Mutating a nanobody against a Bacillaceae transposase domain

The starting design is a nanobody (VHH) that lies across helices, strands and loops of its target, a transposase IS204/IS1001/IS1096/IS1165 DDE domain-containing protein from Bacillaceae. All structures and binding outcomes here come from computation, not from experiment.

Target sequence: MPRVIAIDEFKGDADGKRFQLNVVDVENRRIIDILPDRKVETMEEYLKSCDTGKVEIVVMDLSRSFKQAIRKALGNPLIIADRFHFMRQVYWAFDEVRREVQKGLPKKDRIRMKRSKKLLWKSWIACSDNQKKKIQQLLEIDTRLKEAYDLKHALDMWFKESDEYSVAAGLEACLKKLKASTLDGFHRVAGTFKRWRQEILQSFMYPYNNGYIEGVNNTIKVLKRLSYGIKNFERMRKKILWQQEVKLVLK

Starting nanobody: QVQLQESGGGLVQAGGSLRLSCAASRSDARIINANWYRQPPGMQRELVATISFYLDLEYADSVKGRFTISRDRARNTVYLQMNSLKPEDTGVYYCNAFVRLRGEPPLYRYWGQGTQVTVSS

This is the structural model for those sequences.
Amino acid sequence: MPRVIAIDEFKGDADGKRFQLNVVDVENRRIIDILPDRKVETMEEYLKSCDTGKVEIVVMDLSRSFKQAIRKALGNPLIIADRFHFMRQVYWAFDEVRREVQKGLPKKDRIRMKRSKKLLWKSWIACSDNQKKKIQQLLEIDTRLKEAYDLKHALDMWFKESDEYSVAAGLEACLKKLKASTLDGFHRVAGTFKRWRQEILQSFMYPYNNGYIEGVNNTIKVLKRLSYGIKNFERMRKKILWQQEVKLVLK
Amino acid sequence: QVQLQESGGGLVQAGGSLRLSCAASRSDARIINANWYRQPPGMQRELVATISFYLDLEYADSVKGRFTISRDRARNTVYLQMNSLKPEDTGVYYCNAFVRLRGEPPLYRYWGQGTQVTVSS
């Protein structure tokens, strides 16, 4: 086992289990292994079967069961929240509001709102002037949508503009805004970010992120489409690992 | 090179107090996450307390309420205040931390050499 690992679940739909686990070498950008399910016992047994004496840092999603398994198997590694995964919860909370607003609209406006999902998901600072005008028009439809977008933007700016010195104060300011909101999804985000404060703040101090594992998850989706949805776990695992080996050799 | 150095260990009577310190050897070596471990005689090393850069704290149940971990960012030093000491607190106490050097990429875990704490009845 390498010094820095990432553990993330993906929907592999193999051997009757919806979710499997990737185990990744973060520093070398390499899949170490694929596990058959997301169970605590499976992860703990796997880690105990490995030489883990070198593992110092674990990058993971915000899962209490994963944290517990890691502590039982590895003792006290440094745990870092995966930056892409905790920010997705903000975007999911926004999209929840967009869907609720969409359901309450006349048919013509529902179609417009549905087709605008991608535009509203996009970060404000990445939008063109024309896209910003369209967003502002959409936000006038419902005050809940305007509030949700403003919260998403506030958290996006905190995430993008914070450094290791400003991040803690910025998070407290964001949590205050989230707690003052009546939007249930953003209350859940506030609760999650408060519970995982340490792991989230640590992600701004360490150079380790899991952008590679997002690419791995997309690769797995492509492989399943091309292979008509491989259902056998060992066949799926071997194909993923083999494709990685082929790419490394041919480079 | 970074070295962690513990100090403040010694012999103390039950009910007494000690304060352990852990510092990094270089002024550009910032301690990020720090831990205190102890190894009782003839036993495995066990985690005692943790502190993050942002002051998130955890304690082993056996020391909760008696021990306090703290840090001074300006001095780049981590402390363990040990009150109401018991003979079972006897052992070698180790500092452990992740350290960032200015301008250097990876973070590594460093261990101190250990300091002996002996609590007599």

Residues are numbered sequentially along each chain, not by an antibody scheme. The nanobody's CDR1 meets target Gln202, Met205 and Tyr206. CDR2 lies against the helices bearing target Val167 and Leu201, while CDR3 reaches target Arg3, Glu56, Leu78 and the loop around Pro207. Mutations are all in the nanobody, and each mutant is made from and compared with the incumbent, the best design so far.

Mutant 1. What does T50H + Y54S + P106S do? Result: Predicted binding is far weaker, and the model finds no reliable placement for the nanobody. Binder Thr50 (CDR2) and Pro106 (CDR3) only graze the target. Tyr54 (CDR2), however, hydrogen-bonds to the backbone of target Glu164 and nestles among Val167, Ala168, Leu201 and Met205. Serine is too small to fill that space, a plausible cause, although the three mutations are not separated.

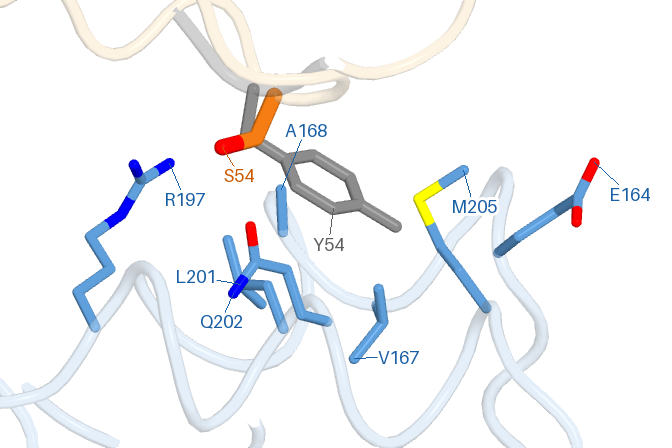
Y54S near target Glu164, Val167 and Leu201, with the old side chain gray, the new one orange and target residues blue. These views use one predicted model apiece and draw its polar contacts as dashes; the text goes by what most predictions agree on, which may be fewer bonds.

Mutant 2. How does N33A, in CDR1, fare? Result: Computed binding goes down sharply. Binder Asn33 rests against target Leu78 and hydrogen-bonds to Gln202 and Tyr206, whereas alanine keeps no steady contact. Binder Phe53 gains contact with target Tyr165, but that apparently cannot make up for the missing amide.

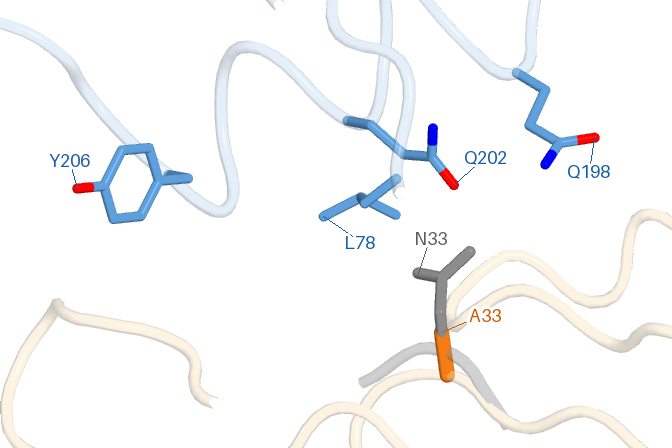
N33A beside target Leu78, Gln202 and Tyr206.

Mutant 3. What follows from P105R, in CDR3? Result: Predicted affinity is higher, and this mutant becomes the incumbent. Proline only brushes target Pro207, while arginine lies against it. Binder Phe53 also picks up target Tyr165. The longer side chain, or a backbone freed from proline's ring, may let the loop settle better.

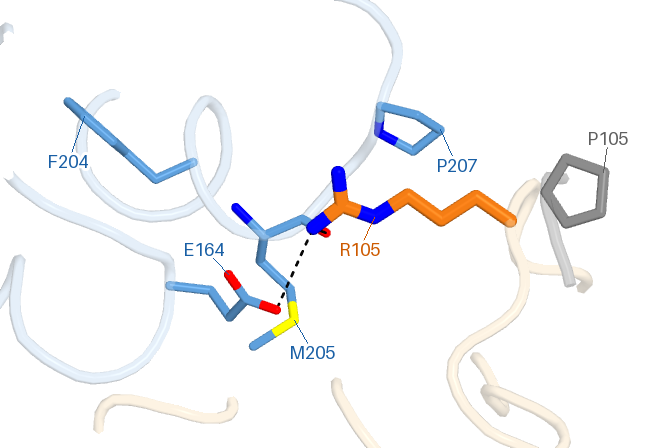
P105R near target Met205 and Pro207.

Mutant 4. What is the effect of Y54F? Result: The mutation is predicted to impair binding. Phenylalanine keeps target Val167, Leu201 and Met205, but loses Ala168 and both the hydrogen bond and the packing with Glu164. Binder Ser52 also leaves target Gln198. The tyrosine hydroxyl probably fastens the ring in this largely nonpolar pocket.

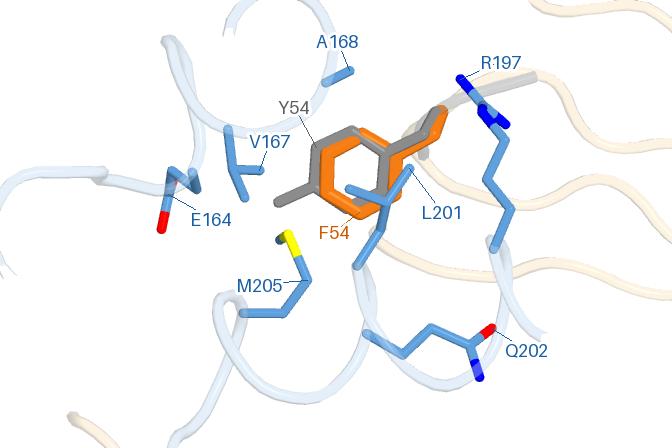
Y54F among target Glu164, Val167, Leu201 and Met205.

Mutant 5. How does L107V, in CDR3, compare? Result: By the model, this mutant is more likely to bind, and it takes over as incumbent. Like leucine, valine touches target Tyr206 and makes a backbone hydrogen bond to Arg3. It also restores one to target Tyr208 that the starting design had. A compact, beta-branched side chain may hold the backbone in a better shape for these bonds.

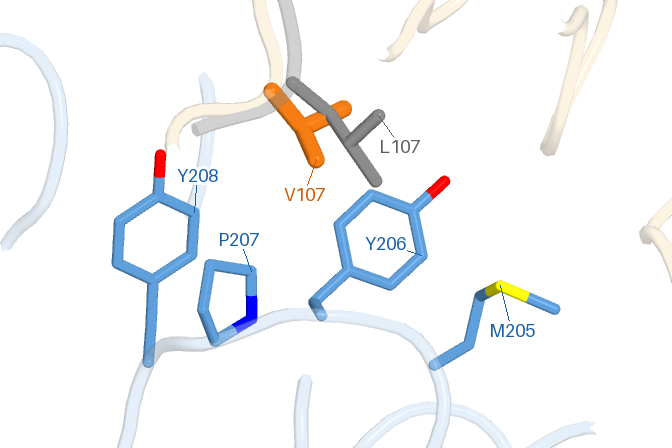
L107V beside target Tyr206, Pro207 and Tyr208.

Mutant 6. What happens with F98Y, in CDR3? Result: Predicted binding is weaker. Binder Phe98 sits against target Glu56, Ile57, Leu78 and Tyr206. Tyrosine adds hydrogen bonds to the backbone of Glu56 and Leu78 but gives up Ile57 and Tyr206. Binder Asn33 also loses part of its hold on target Tyr206. In this setting, the lost contacts seem to outweigh the new bonds.

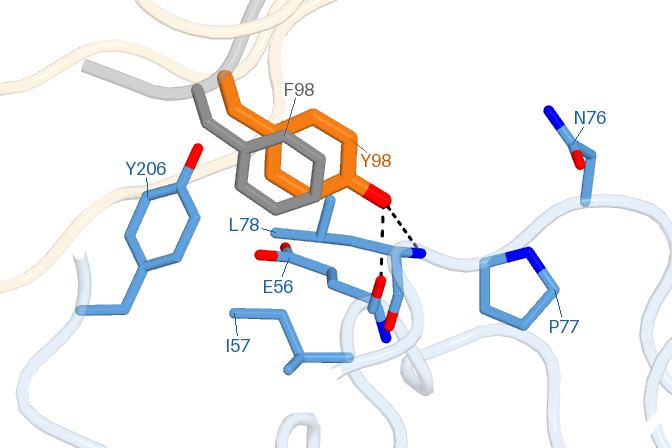
F98Y among target Glu56, Ile57, Leu78 and Tyr206.

Mutant 7. What does N33Q bring? Result: Predicted affinity is lower. Glutamine still touches target Leu78, but bonds to Gln198 in place of Gln202 and Tyr206. Binder Phe98 shifts too, exchanging target Ile57 and Tyr206 for Pro77. The extra methylene probably carries the amide past the partners that asparagine reaches.

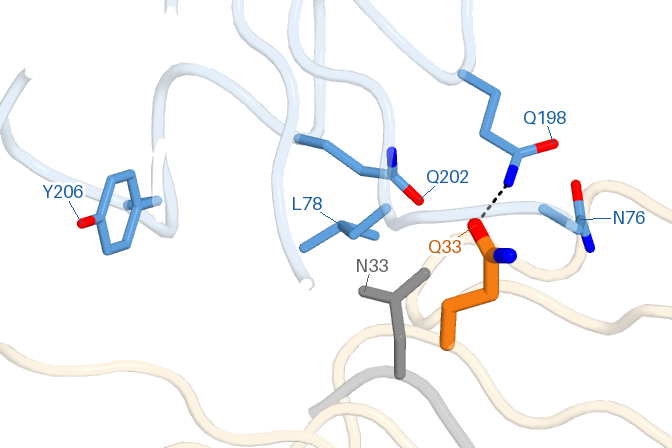
N33Q near target Gln198, Gln202 and Tyr206.

Mutant 8. How does the model respond to R109E, in CDR3? Result: Computed binding goes down steeply, and no dependable bound arrangement emerges. Binder Arg109 lies along target Glu56, bonds to it through its own backbone, and hydrogen-bonds to the backbone of Asn76. Glutamate would put a negative charge next to acidic Glu56, so repulsion is a likely explanation.

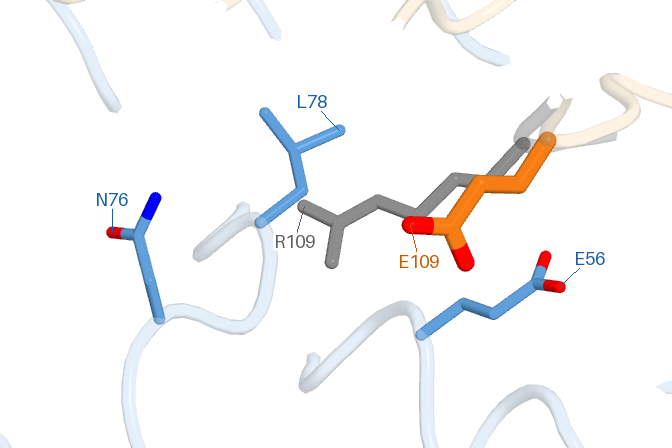
R109E, laid onto the incumbent's pose, near target Glu56 and Asn76.

Mutant 9. What comes of Y54H + D56R + R100N? Result: This mutant is less likely to bind, by the model. Binder His54 keeps the hydrogen bond and most of tyrosine's neighbors. Two salt bridges disappear, however: binder Asp56 (CDR2) with target Arg197, and binder Arg100 (CDR3) with target Glu164. Arg56 still touches target Gln198, while Asn100 only skims Met205. The lost charge pairs could explain the decline, but no single mutation can be blamed.

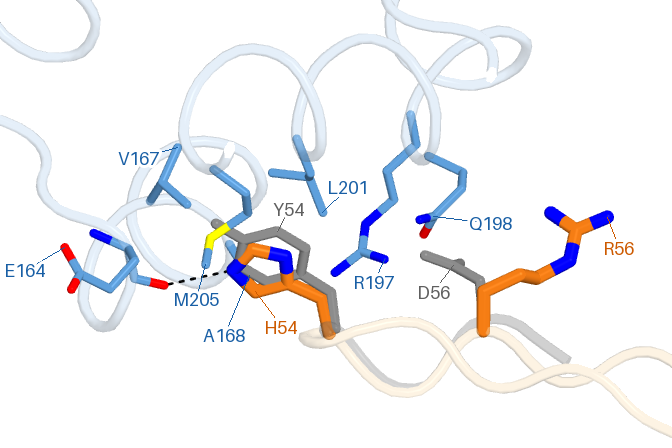
Y54H and D56R near target Glu164, Arg197 and Gln198.

Mutant 10. Where does E58F + F98Y + R109M lead? Result: Predicted binding is stronger, and the new incumbent carries all three mutations. Binder Glu58 (CDR2) had a salt bridge with target Arg71, whereas Phe58 has no steady partner. Tyr98 bonds to the backbone of target Glu56 and Leu78, this time keeping Ile57 and Tyr206. Met109 preserves the packing and backbone bond with target Glu56 but drops the bond to Asn76. These contacts do not reveal which mutation supplies the gain.

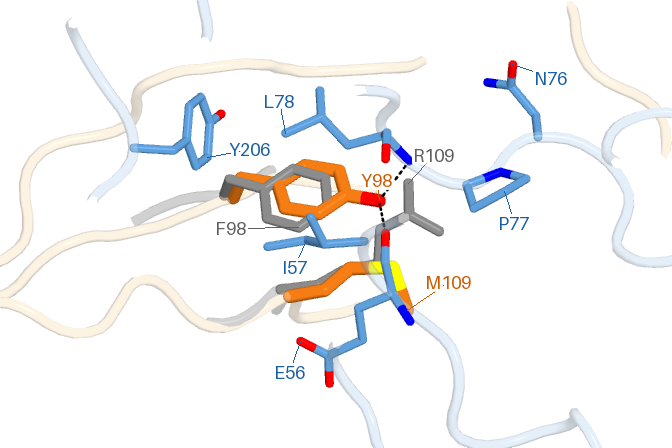
F98Y and R109M near target Glu56, Asn76 and Leu78.

Mutant 11. How does N33T + Y54S + D56I perform? Result: Predicted affinity is far lower, with no trustworthy docked structure. The mutations remove the binder's Asn33 amide, its Tyr54 ring and the Asp56 charge that pairs with target Arg197. Mutants 2, 4 and 7 show that positions 33 and 54 are each sensitive, but the share of each mutation here is unknown.

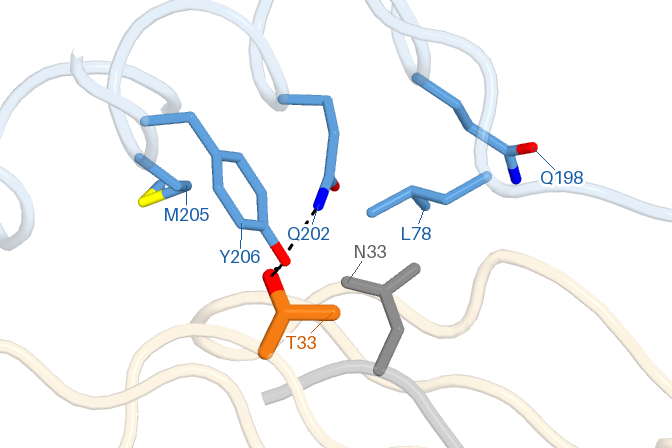
N33T beside target Leu78, Gln202 and Tyr206.

Mutant 12. What does Y54D do? Result: It is predicted to impair binding severely. Aspartate forms a salt bridge with target Arg197 but abandons all of tyrosine's contacts. New links elsewhere, including binder Arg30 with target Glu164 and binder Tyr37 with target Asn76, do not rescue it. A short, charged side chain presumably leaves the nonpolar pocket unfilled.

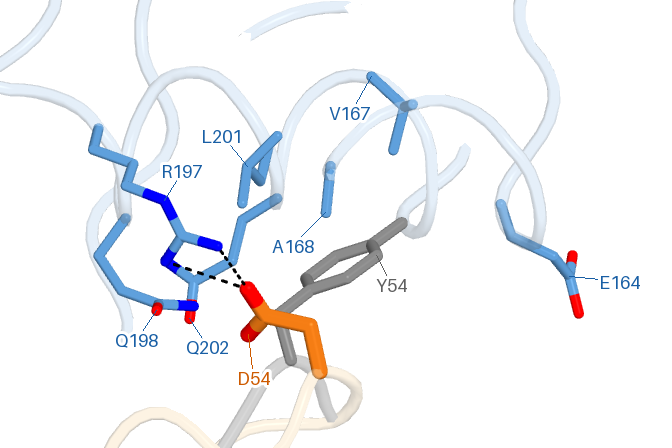
Y54D near target Val167, Arg197 and Leu201.

Mutant 13. What is the outcome of the reversion Y98F? Result: Computed binding is about the same, so the incumbent keeps Tyr98. Phenylalanine loses both hydrogen bonds but still touches target Glu56, Ile57, Leu78 and Tyr206. The ring therefore seems to matter more than the hydroxyl. This also suggests that the gain in mutant 10 comes from E58F, R109M or both.

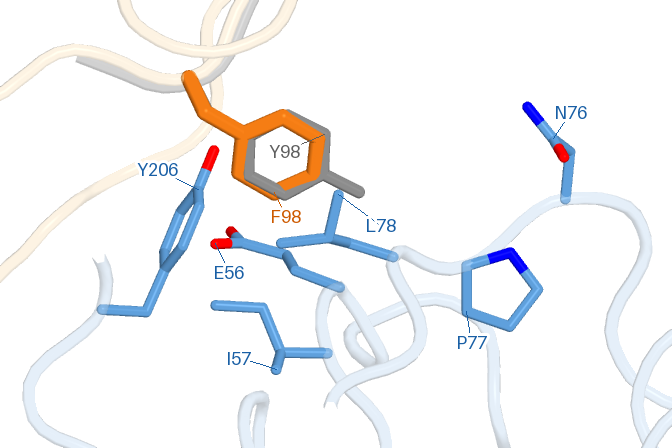
Y98F among target Glu56, Ile57, Leu78 and Tyr206.

Mutant 14. What follows from R105E? Result: Predicted affinity is essentially unchanged, and Arg105 stays. Glutamate leans on target Pro207 as arginine does, and binder Arg30 forms a salt bridge with target Glu164. Since opposite charges serve equally, the benefit in mutant 3 probably reflects contact with Pro207 or the removal of proline.

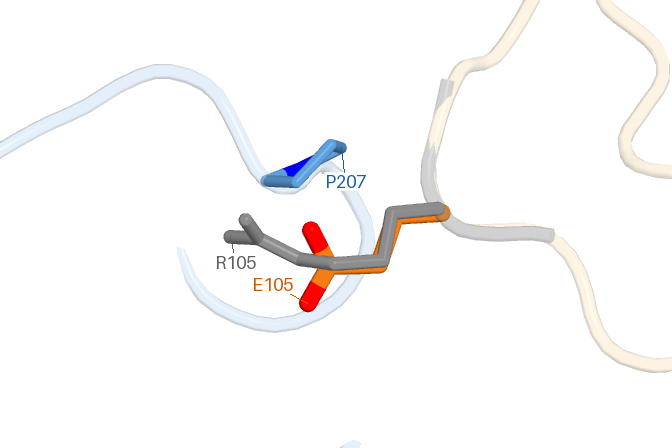
R105E beside target Pro207.

Mutant 15. How does F53R, in CDR2, fare? Result: The model makes this mutant far less likely to bind. Binder Phe53 lies against target Tyr165 and Met205. Arginine keeps Met205 and gains a salt bridge with Glu164, but loses Tyr165, and binder Asn33 loses every contact with target Tyr206. The ring may both cover this patch and support the neighboring CDR1.

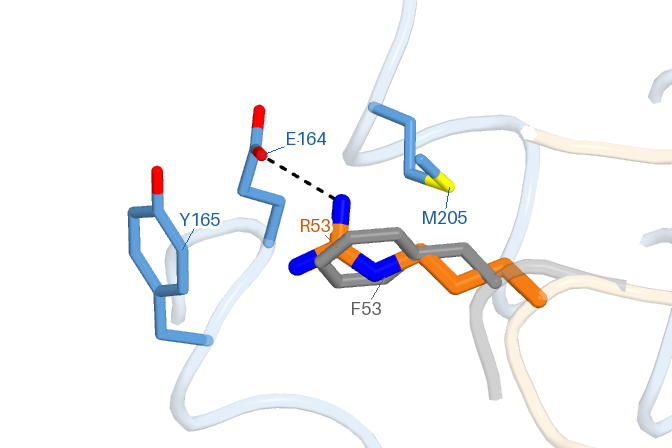
F53R near target Glu164, Tyr165 and Met205.

The best design overall is mutant 10, which differs from the start by E58F + F98Y + P105R + L107V + R109M. Its predicted binding is far stronger than that of the starting design, and its interface is modelled with confidence.

Final nanobody: QVQLQESGGGLVQAGGSLRLSCAASRSDARIINANWYRQPPGMQRELVATISFYLDLFYADSVKGRFTISRDRARNTVYLQMNSLKPEDTGVYYCNAYVRLRGERPVYMYWGQGTQVTVSS

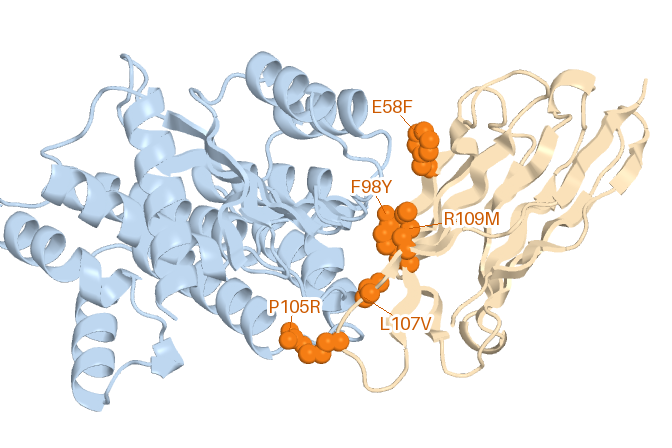
The final complex, with the target pale blue, the binder pale orange and side chains that differ from the start as orange spheres.

For this target, the predictions favor an interface built on binder Asn33, Phe53 and Tyr54. Position 33 calls for a short amide that reaches target Gln202 and Tyr206. Position 53 suits an aromatic ring against target Tyr165 and Met205, and position 54 a ring that fills the pocket by target Val167 and Leu201 while bonding to the Glu164 backbone. Binder Asp56 and Arg100, paired with target Arg197 and Glu164, look worth keeping, though neither is tested alone.

In CDR3, the predictions favor valine over leucine at 107, and arginine or glutamate over proline at 105. Position 98 takes an aromatic ring that stays against target Ile57 and Tyr206, with the hydroxyl's effect depending on the surrounding sequence. Met109 and, in CDR2, Phe58 are supported only in combination. The predictions argue against an acid at 109 beside target Glu56, against shrinking or lengthening binder Asn33, and against trading the ring at 53 or 54 for a salt bridge.